The target is a stress-response A/B barrel domain-containing protein.

Target sequence: MSTQTKEWILHSVIFTLKHEQGSAEEAQFLADGERILTSIPTVTNFQVYKQVSAKNNYRHGFAMEFANQADYDAYNEHPLHVQFVNERWALEVEAFLEIDYAK

Starting nanobody, numbered sequentially along its chain: EVQLVESGGGVVQPGGSLRLSCAASGFTFDTGLASWVRQAPGKGPEWVSSIDLKNGKTYYADSVKGRFTISRDNSKNTLYLQMNSLRPEDTALYYCAREYKEGGTVKNKSSQGTLVTVSS

A model of the two together, with the target as the first chain:
């Protein structure tokens, strides 16, 4: 009987931006995030979401998948990810919650 | 109440040094990113440096590498920026930004800023 090892990770984050809802700056942040983060080789199935539950105040979501922990670590350490976090995320995000899933 | 209070700005000649401090109060110290940001007159915010408060890893904008050093003292809940070899182009309002946890949420708080002027 074979045993399947599951190392896949779904990395998700819900967040609210400092930018006004519906502003050009909001749209630009979301577009830039998608463009920059999808350029990182280990990222798969990247998604941009609107957060619509009435039970929290976050406005947006990013989600992406990694084949294993090594791929996730490579993403976290990738120069483009580091640059995006320091130059954009840290300045433009008001609040966020990270939820990572595994099976 | 979450507060960030910075100090250490002032007027200095080119080539001089300053050390900025940013003391935090009103929240539980934990992991996250702490940053220095600057804004020159008539310009938008420019990221300067960050430190990951959990692992101590530091990051610098290319314009300041080799001249500025970010550090922290977790026991004092204080972030520092040592600025050496200052240039007129470093003139800006400098403020700190810190991630902190509140009720399971990560929030970002910024200080009011301290002016650094580098001029002859």
């Amino acid at each position: 009987m074979s045993t399947q090892t599951k190392e896949w990770i779904l990395h998700s984050v819900i967040f609210t931006l400092k930018h006004e809802q519906g502003s050009a700056e909001e749209a630009q942040f979301l577009a830039d995030g998608e463009r920059i983060l999808t350029s990182i080789p280990t990222v798969t199935n990247f998604q941009v979401y609107k957060q619509v539950s009435a039970k929290n105040n976050y406005r947006h979501g990013f989600a992406m998948e990694f084949a294993n922990q090594a791929d996730y670590d490579a993403y976290n350490e990738h120069p483009l990810h580091v640059q995006f976090v320091n130059e954009r995320w840290a300045l433009e995000v008001e609040a966020f919650l990270e939820i990572d899933y595994a099976k | 109440e979450v507060q960030l209070v910075e100090s250490g700005g002032g007027v200095v000649q080119p080539g001089g040094s300053l050390r900025l401090s940013c003391a935090a109060s009103g929240f539980t110290f934990d992991t996250g990113l702490a940053s220095w940001v600057r804004q020159a007159p008539g310009k938008g915010p420019e990221w300067v440096s960050s430190i990951d408060l959990k692992n101590g890893k530091t990051y610098y904008a290319d314009s300041v590498k080799g001249r500025f050093t970010i550090s922290r003292d977790n026991s004092k809940n204080t972030l520092y920026l040592q600025m050496n070899s200052l240039r007129p182009e470093d003139t800006a309002l400098y403020y700190c930004a810190r991630e902190y946890k509140e009720g399971g949420t990560v929030k970002n708080k910024s200080s009011q800023g301290t002016l650094v002027t580098v001029s002859s």

All structures and binding outcomes here are computer predictions, not measurements.

## Mutant 1: Tyr59

Problem: Does changing binder Tyr59 to Gln make binding tighter, looser or the same?

Solution: About the same, by prediction. Tyrosine rests against Val82 and Asn86 on a target helix, while glutamine keeps only Val82, so the ring seems dispensable. The starting design remains the running best.

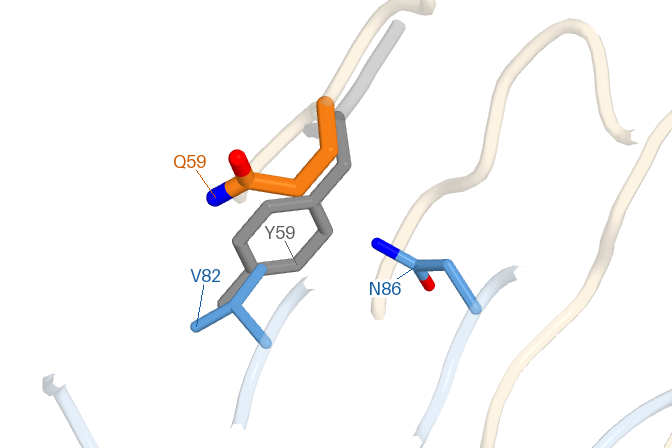
Tyr59 to Gln beside target Val82 and Asn86, with the old side chain gray, the new one orange and target residues blue. Each close-up shows one of several predicted models, with close polar atoms joined by dashes; the text follows the consensus of the predictions, so the two can differ.

## Mutant 2: Asn108

Problem: What does changing binder Asn108 to Leu do to binding?

Solution: It leaves predicted binding about unchanged. Asn108 hydrogen-bonds to the target backbone at Ala90 and Glu94. Leucine trades those bonds for nonpolar contact with target Ala90 and Val93, and binder Tyr59 loses target Asn86. Gains and losses may cancel, and the change is dropped.

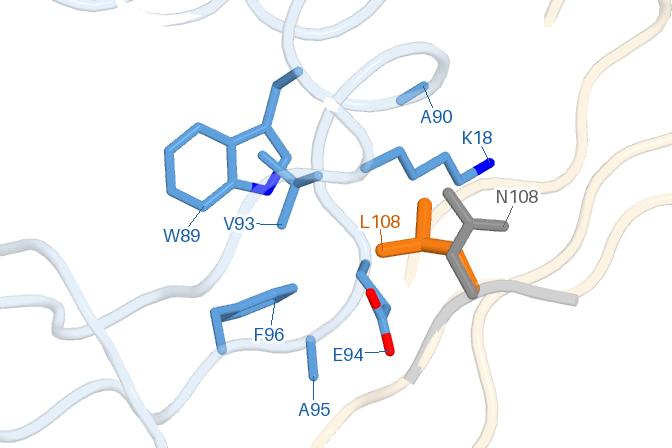
Asn108 to Leu among target residues including Ala90, Val93 and Glu94.

## Mutant 3: Thr105

Problem: Is the binder worse than the running best after Thr105 to Lys?

Solution: Yes, it is predicted to bind far worse. Threonine lies against Tyr58 in a target loop and hydrogen-bonds to it. With lysine, no reliable binding arrangement emerges. A long, charged chain probably cannot reproduce that close fit.

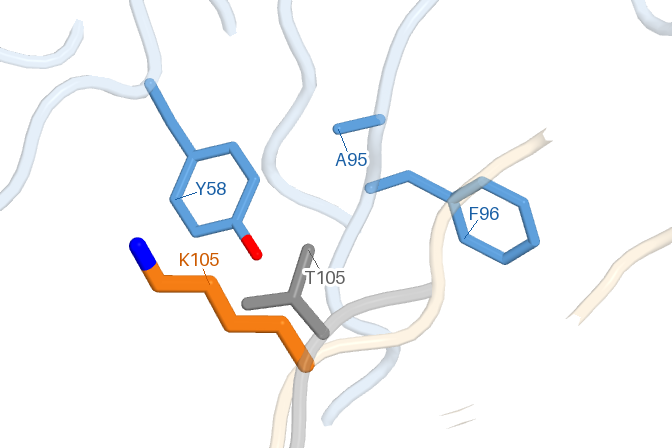
Thr105 to Lys near target Tyr58, Ala95 and Phe96.

## Mutant 4: Glu99

Problem: Weaker or stronger: the binder with Glu99 to Val?

Solution: Much weaker, the prediction says. Glutamate leans on Phe96 in a target strand, whereas the valine mutant cannot be placed with confidence. Short, branched valine may lack the reach needed here.

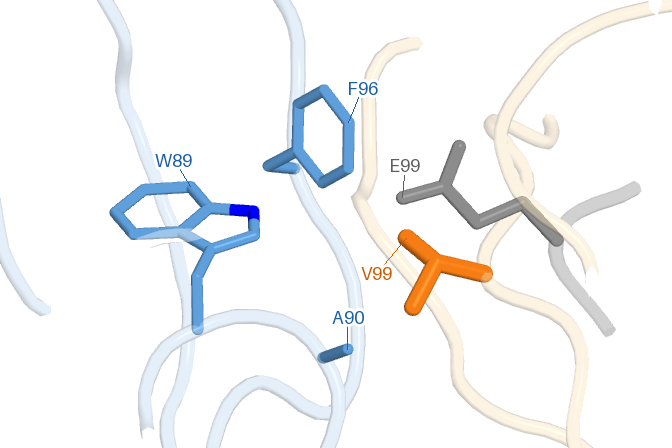
Glu99 to Val, overlaid on the earlier pose, with target Trp89, Ala90 and Phe96.

## Mutant 5: Gly104

Problem: What is the verdict on binder Gly104 to Asn: tighter, looser or the same?

Solution: Tighter, as modelled. Glycine only grazes target Leu97, and asparagine brushes both Phe96 and Leu97. Such faint contacts do not explain the gain. Asn104 is carried forward in the new running best.

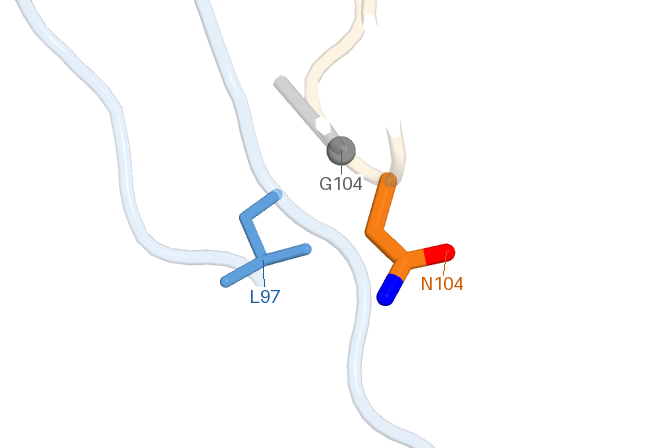
Gly104 to Asn beside target Leu97.

## Mutant 6: Leu33 and Val106

Problem: How do Leu33 to Ile and Val106 to Trp together affect the binder?

Solution: They greatly impair predicted binding. Leu33 skims the target's helical Val85, Asn86 and Ala90, while isoleucine skims only the first two. Tryptophan, like valine, sits against target Phe96 and shares a backbone hydrogen bond with it. Its bulk may be awkward, but neither change can be blamed separately.

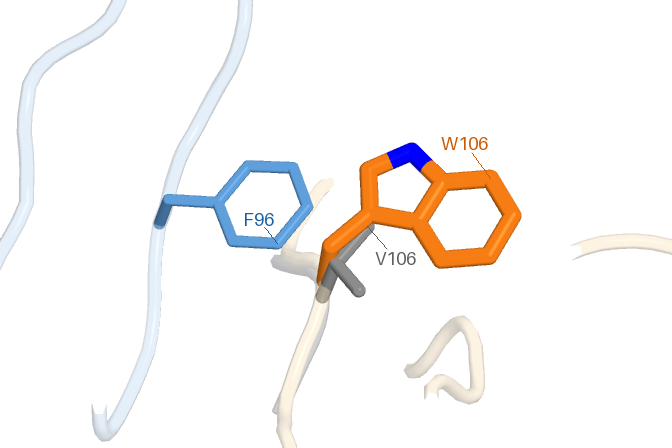
Val106 to Trp beside target Phe96.

## Mutant 7: Val106

Problem: Does Val106 to Leu make the binder worse than the running best?

Solution: Yes, computed binding is far worse. Leucine keeps both the backbone bond and the packing with target Phe96, and binder Glu99, now only lightly touching that ring in the running best, settles back against it. These contacts leave the loss unexplained.

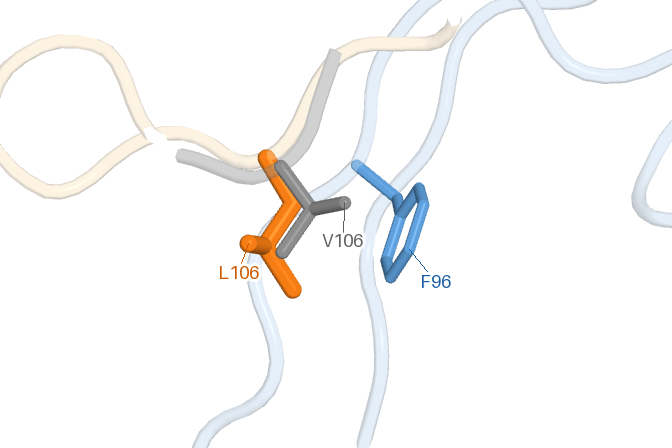
Val106 to Leu beside target Phe96.

## Mutant 8: Glu99

Problem: With Asn104 in place, is the binder weaker or stronger after Glu99 to Val?

Solution: Much weaker again, by prediction. Glutamate here only brushes target Trp89 and Phe96, yet valine leaves the complex without a dependable pose. Beyond its shorter reach, valine might alter the shape of the binder's loop.

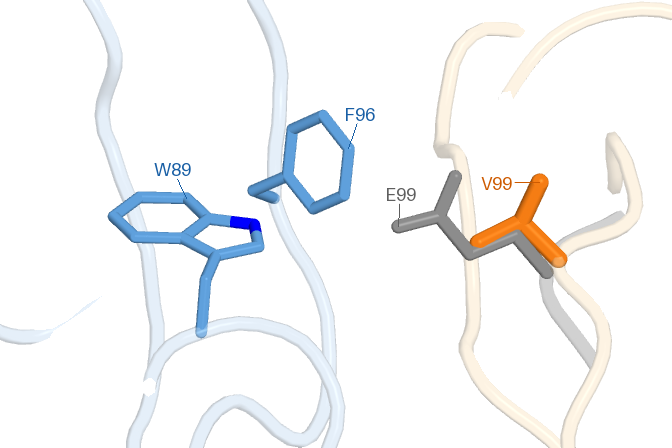
Glu99 to Val near target Trp89 and Phe96.

## Mutant 9: Val106

Problem: Tighter, looser or the same with binder Val106 to Asn?

Solution: About the same in the model. Asparagine preserves the backbone bond and contact with target Phe96, while binder Glu99 and Lys107 gain contact with target Phe96 and Ala95, respectively. Position 106 apparently need not be hydrophobic. The running best keeps valine.

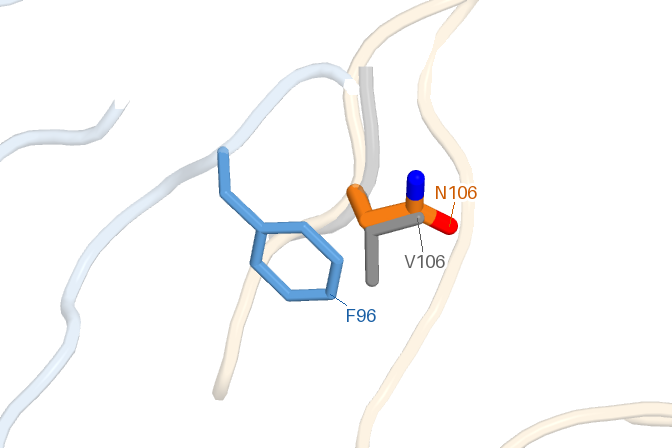
Val106 to Asn beside target Phe96.

## Mutant 10: Leu33

Problem: What happens to binding when binder Leu33 changes to Thr?

Solution: Predicted binding is impaired. Leucine lightly touches target Val85, Asn86 and Ala90, but the shorter, more polar threonine makes no lasting contact. Even glancing nonpolar cover over this helical patch may be useful.

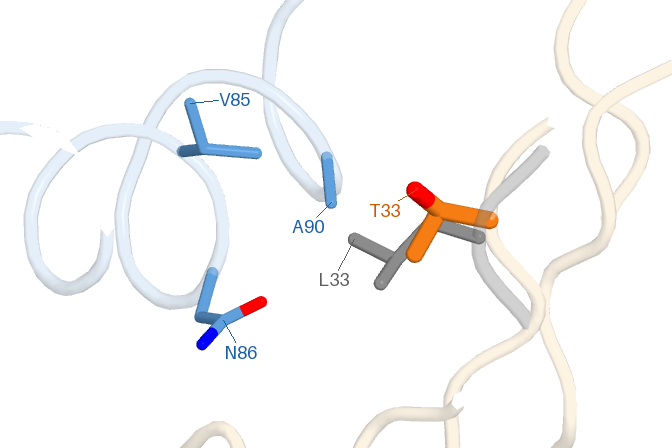
Leu33 to Thr near target Val85, Asn86 and Ala90.

## Mutant 11: Val106 and Asn108

Problem: Is the binder worse than the running best after Val106 to Ser and Asn108 to Ile?

Solution: No, it is predicted to bind better. Serine retains valine's backbone bond and packing with target Phe96. Isoleucine keeps asparagine's backbone bond to target Glu94 and nestles against Trp89, Ala90, Val93 and Phe96, a hydrophobic patch that plausibly suits it.

Binder Glu99 and Lys107 also pick up target Phe96 and Ala95, respectively, and binder Ser110 hydrogen-bonds to target Lys18. The credit belongs to the pair, and both changes join the running best.

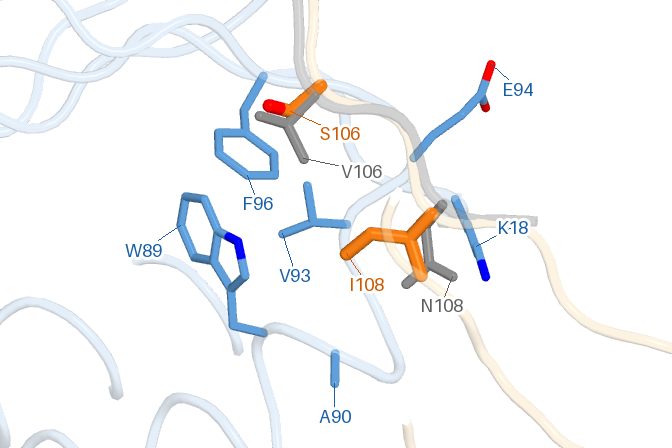
Val106 to Ser and Asn108 to Ile with target Lys18, Trp89, Ala90, Val93, Glu94 and Phe96.

## Mutant 12: Ser106

Problem: Weaker or stronger: the binder with Ser106 to Ile?

Solution: Neither, according to the prediction. Both residues touch target Phe96 and hydrogen-bond to it through the backbone. That bond uses no side-chain atoms, which may allow some variety, though it does not explain why isoleucine is tolerated and leucine is not. Ser106 stays.

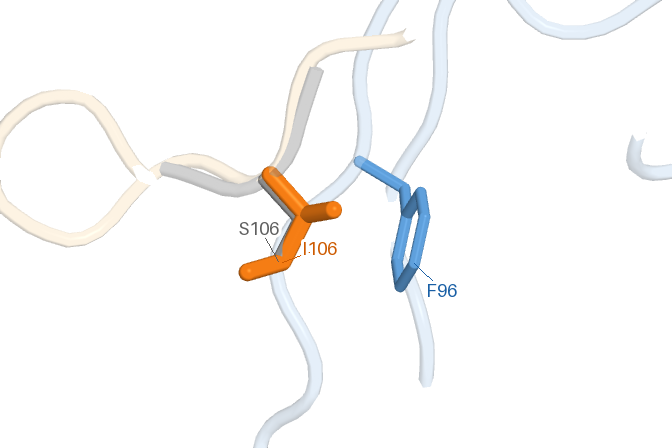
Ser106 to Ile beside target Phe96.

## Mutant 13: Ser50 and Ser106

Problem: Do binder changes Ser50 to Asn and Ser106 to Trp give tighter, looser or similar binding?

Solution: Far looser, as computed. Position 50 still hydrogen-bonds to target Asn86, and position 106 keeps its hold on target Phe96. However, binder Lys107 loses target Ala95, and binder Ser110 loses target Lys18. Either larger side chain could be disturbing the fit.

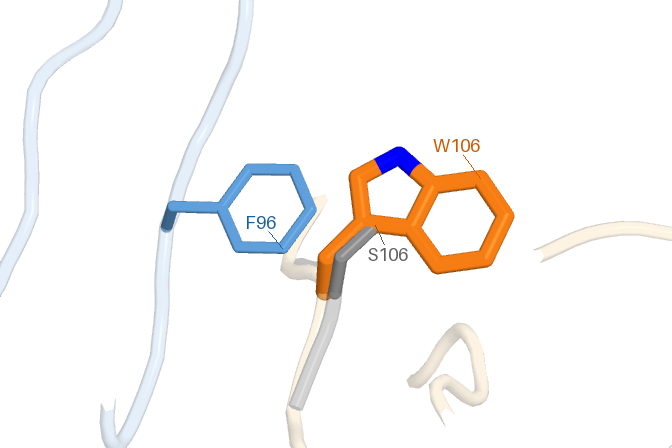
Ser106 to Trp beside target Phe96.

## Mutant 14: Glu99

Problem: What does changing binder Glu99 to Trp do to binding?

Solution: It enhances predicted binding. Glutamate rests only on target Phe96, while tryptophan spreads across Trp89, Ala90, Val93 and Phe96. A broad aromatic ring likely suits this oily surface better than a negative charge does.

In exchange, binder Ile108 gives up target Val93 and Phe96, along with its backbone bond to Glu94. Trp99 enters the running best.

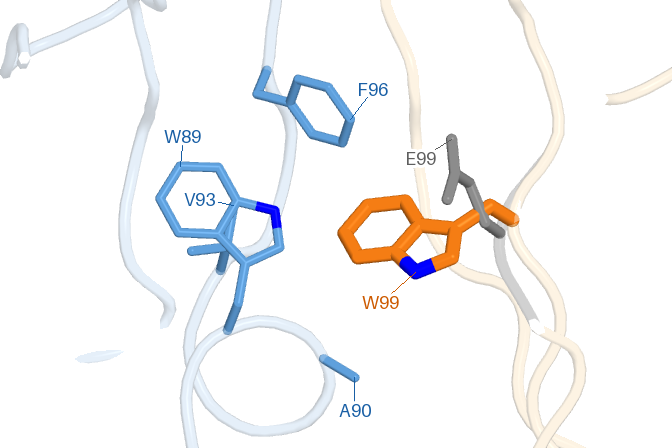
Glu99 to Trp with target Trp89, Ala90, Val93 and Phe96.

## Mutant 15: Leu33 and Ser50

Problem: Do Leu33 to Thr and Ser50 to Gln leave the binder worse than the running best?

Solution: Yes, it is expected to bind far worse. Threonine loses leucine's faint touch on target Val85 and Asn86, while glutamine, like serine, hydrogen-bonds to Asn86. Thr33 was unfavorable alone in an earlier design, but this pair does not reveal each change's share.

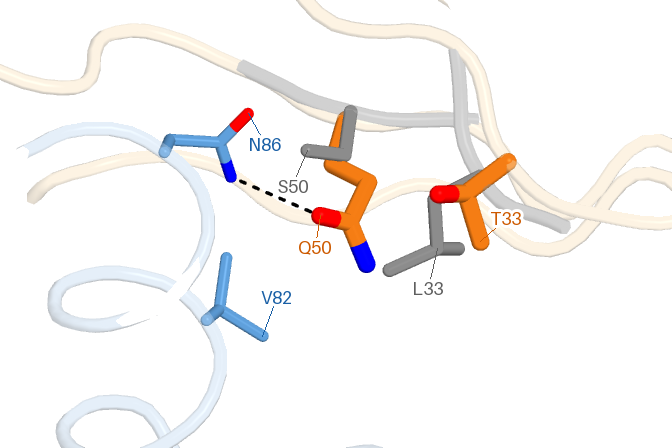
Leu33 to Thr and Ser50 to Gln near target Val82 and Asn86, with the old binder overlaid on the new pose.

## Mutant 16: Ser50

Problem: Is the binder weaker or stronger with Ser50 to Gln alone?

Solution: Much weaker in the prediction. The hydrogen bond to target Asn86 survives, but the binder shifts. Its Ser35 gains a bond to target Asn86, and its Trp47 gains contact with target Val82 and a backbone hydrogen bond to Glu87.

Meanwhile, binder Tyr59 loses target Val82, and binder Trp99 loses target Trp89 and Val93. The longer side chain seems to fit only at the expense of packing elsewhere.

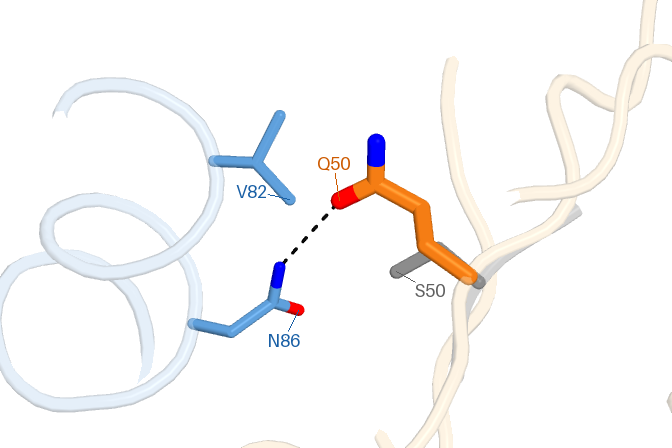
Ser50 to Gln near target Val82 and Asn86, with the old binder overlaid on the new pose.

## Mutant 17: Ser106 and Lys107

Problem: What is the verdict on binder Ser106 to Val with Lys107 to Arg: tighter, looser or the same?

Solution: About the same, as modelled. Valine maintains serine's interactions with target Phe96, and arginine, long and positive like lysine, still lies on target Ala95. Binder Trp47 gains target Leu91, binder Trp99 gains target Val85, and target Val93 passes from Trp99 to binder Ile108. Neither change is kept.

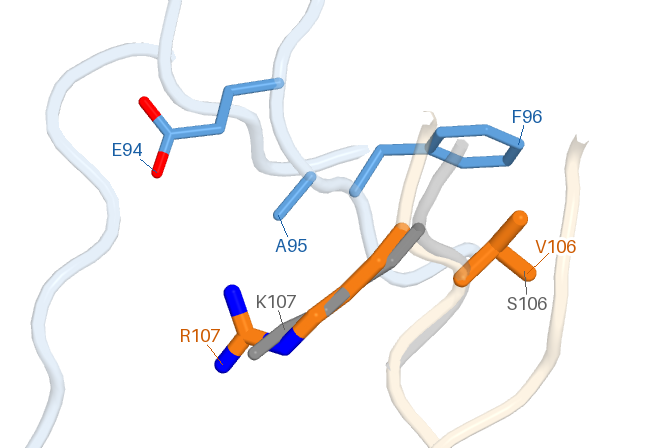
Ser106 to Val and Lys107 to Arg along target Glu94, Ala95 and Phe96.

## Mutant 18: Trp99

Problem: How does changing binder Trp99 to Val affect binding?

Solution: It sharply impairs predicted binding. Of target Trp89, Ala90, Val93 and Phe96, valine reaches only Phe96, and the binder moves. Being hydrophobic is apparently not enough without the size to span the patch.

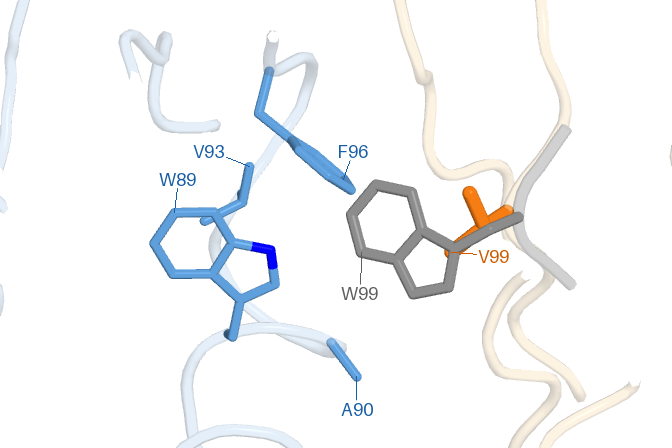
Trp99 to Val with target Trp89, Ala90, Val93 and Phe96.

## Mutant 19: Ser50

Problem: Is the binder worse than the running best after Ser50 to Leu?

Solution: Yes, it is predicted to bind far worse. Serine hydrogen-bonds to target Asn86, whereas the leucine mutant finds no convincing placement. Leucine is bulkier and its side chain cannot make that bond, and both differences may matter.

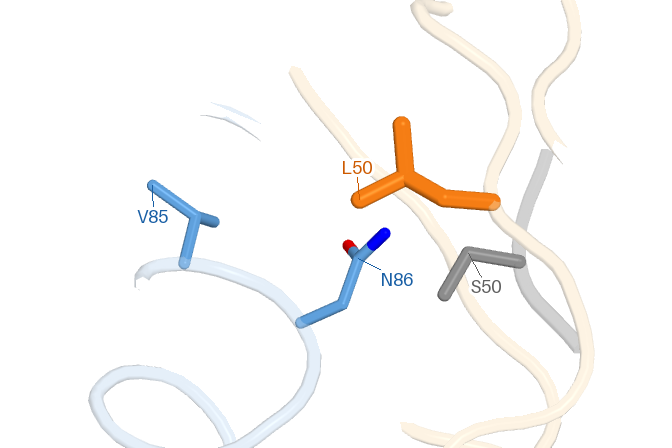
Ser50 to Leu near target Val85 and Asn86.

## What the target wants

The overall best is mutant 14, which is predicted to bind far better than the start. It carries Glu99 to Trp, Gly104 to Asn, Val106 to Ser and Asn108 to Ile.

Final sequence: EVQLVESGGGVVQPGGSLRLSCAASGFTFDTGLASWVRQAPGKGPEWVSSIDLKNGKTYYADSVKGRFTISRDNSKNTLYLQMNSLRPEDTALYYCARWYKEGNTSKIKSSQGTLVTVSS

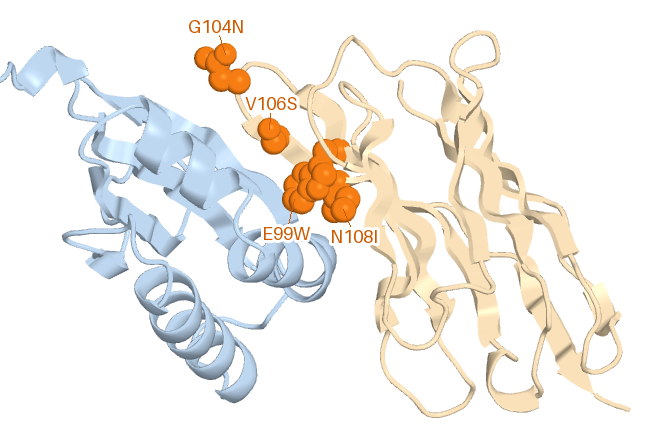
The final complex, with the target pale blue, the binder pale orange and side chains that differ from the start as orange spheres.

The predictions favor a large aromatic side chain at binder position 99, covering the target's Trp89, Ala90, Val93 and Phe96. Nonpolar Ile108 adds contact with target Ala90, though its benefit appears only in a pair with Ser106. They also favor two small hydroxyl residues on the binder: Ser50 bonding to target Asn86, and Thr105 bonding to target Tyr58.

Along the target strand, binder position 106 supplies a backbone hydrogen bond to Phe96 and accepts Ser, Val, Asn or Ile. Binder Lys107 rests on target Ala95, and Asn is preferred to Gly at binder position 104 for reasons the contacts leave open. On the helical side, binder Trp47 lies against target Asn86 and Glu87, though no replacement is tested, and binder Tyr59 covers target Val82, where Gln does about as well.

The predictions argue against Val at binder position 99, Lys at 105, Thr at 33, Gln or Leu at 50, and Leu at 106. Trp at 106 is also suspect, although it is only ever tried alongside another change.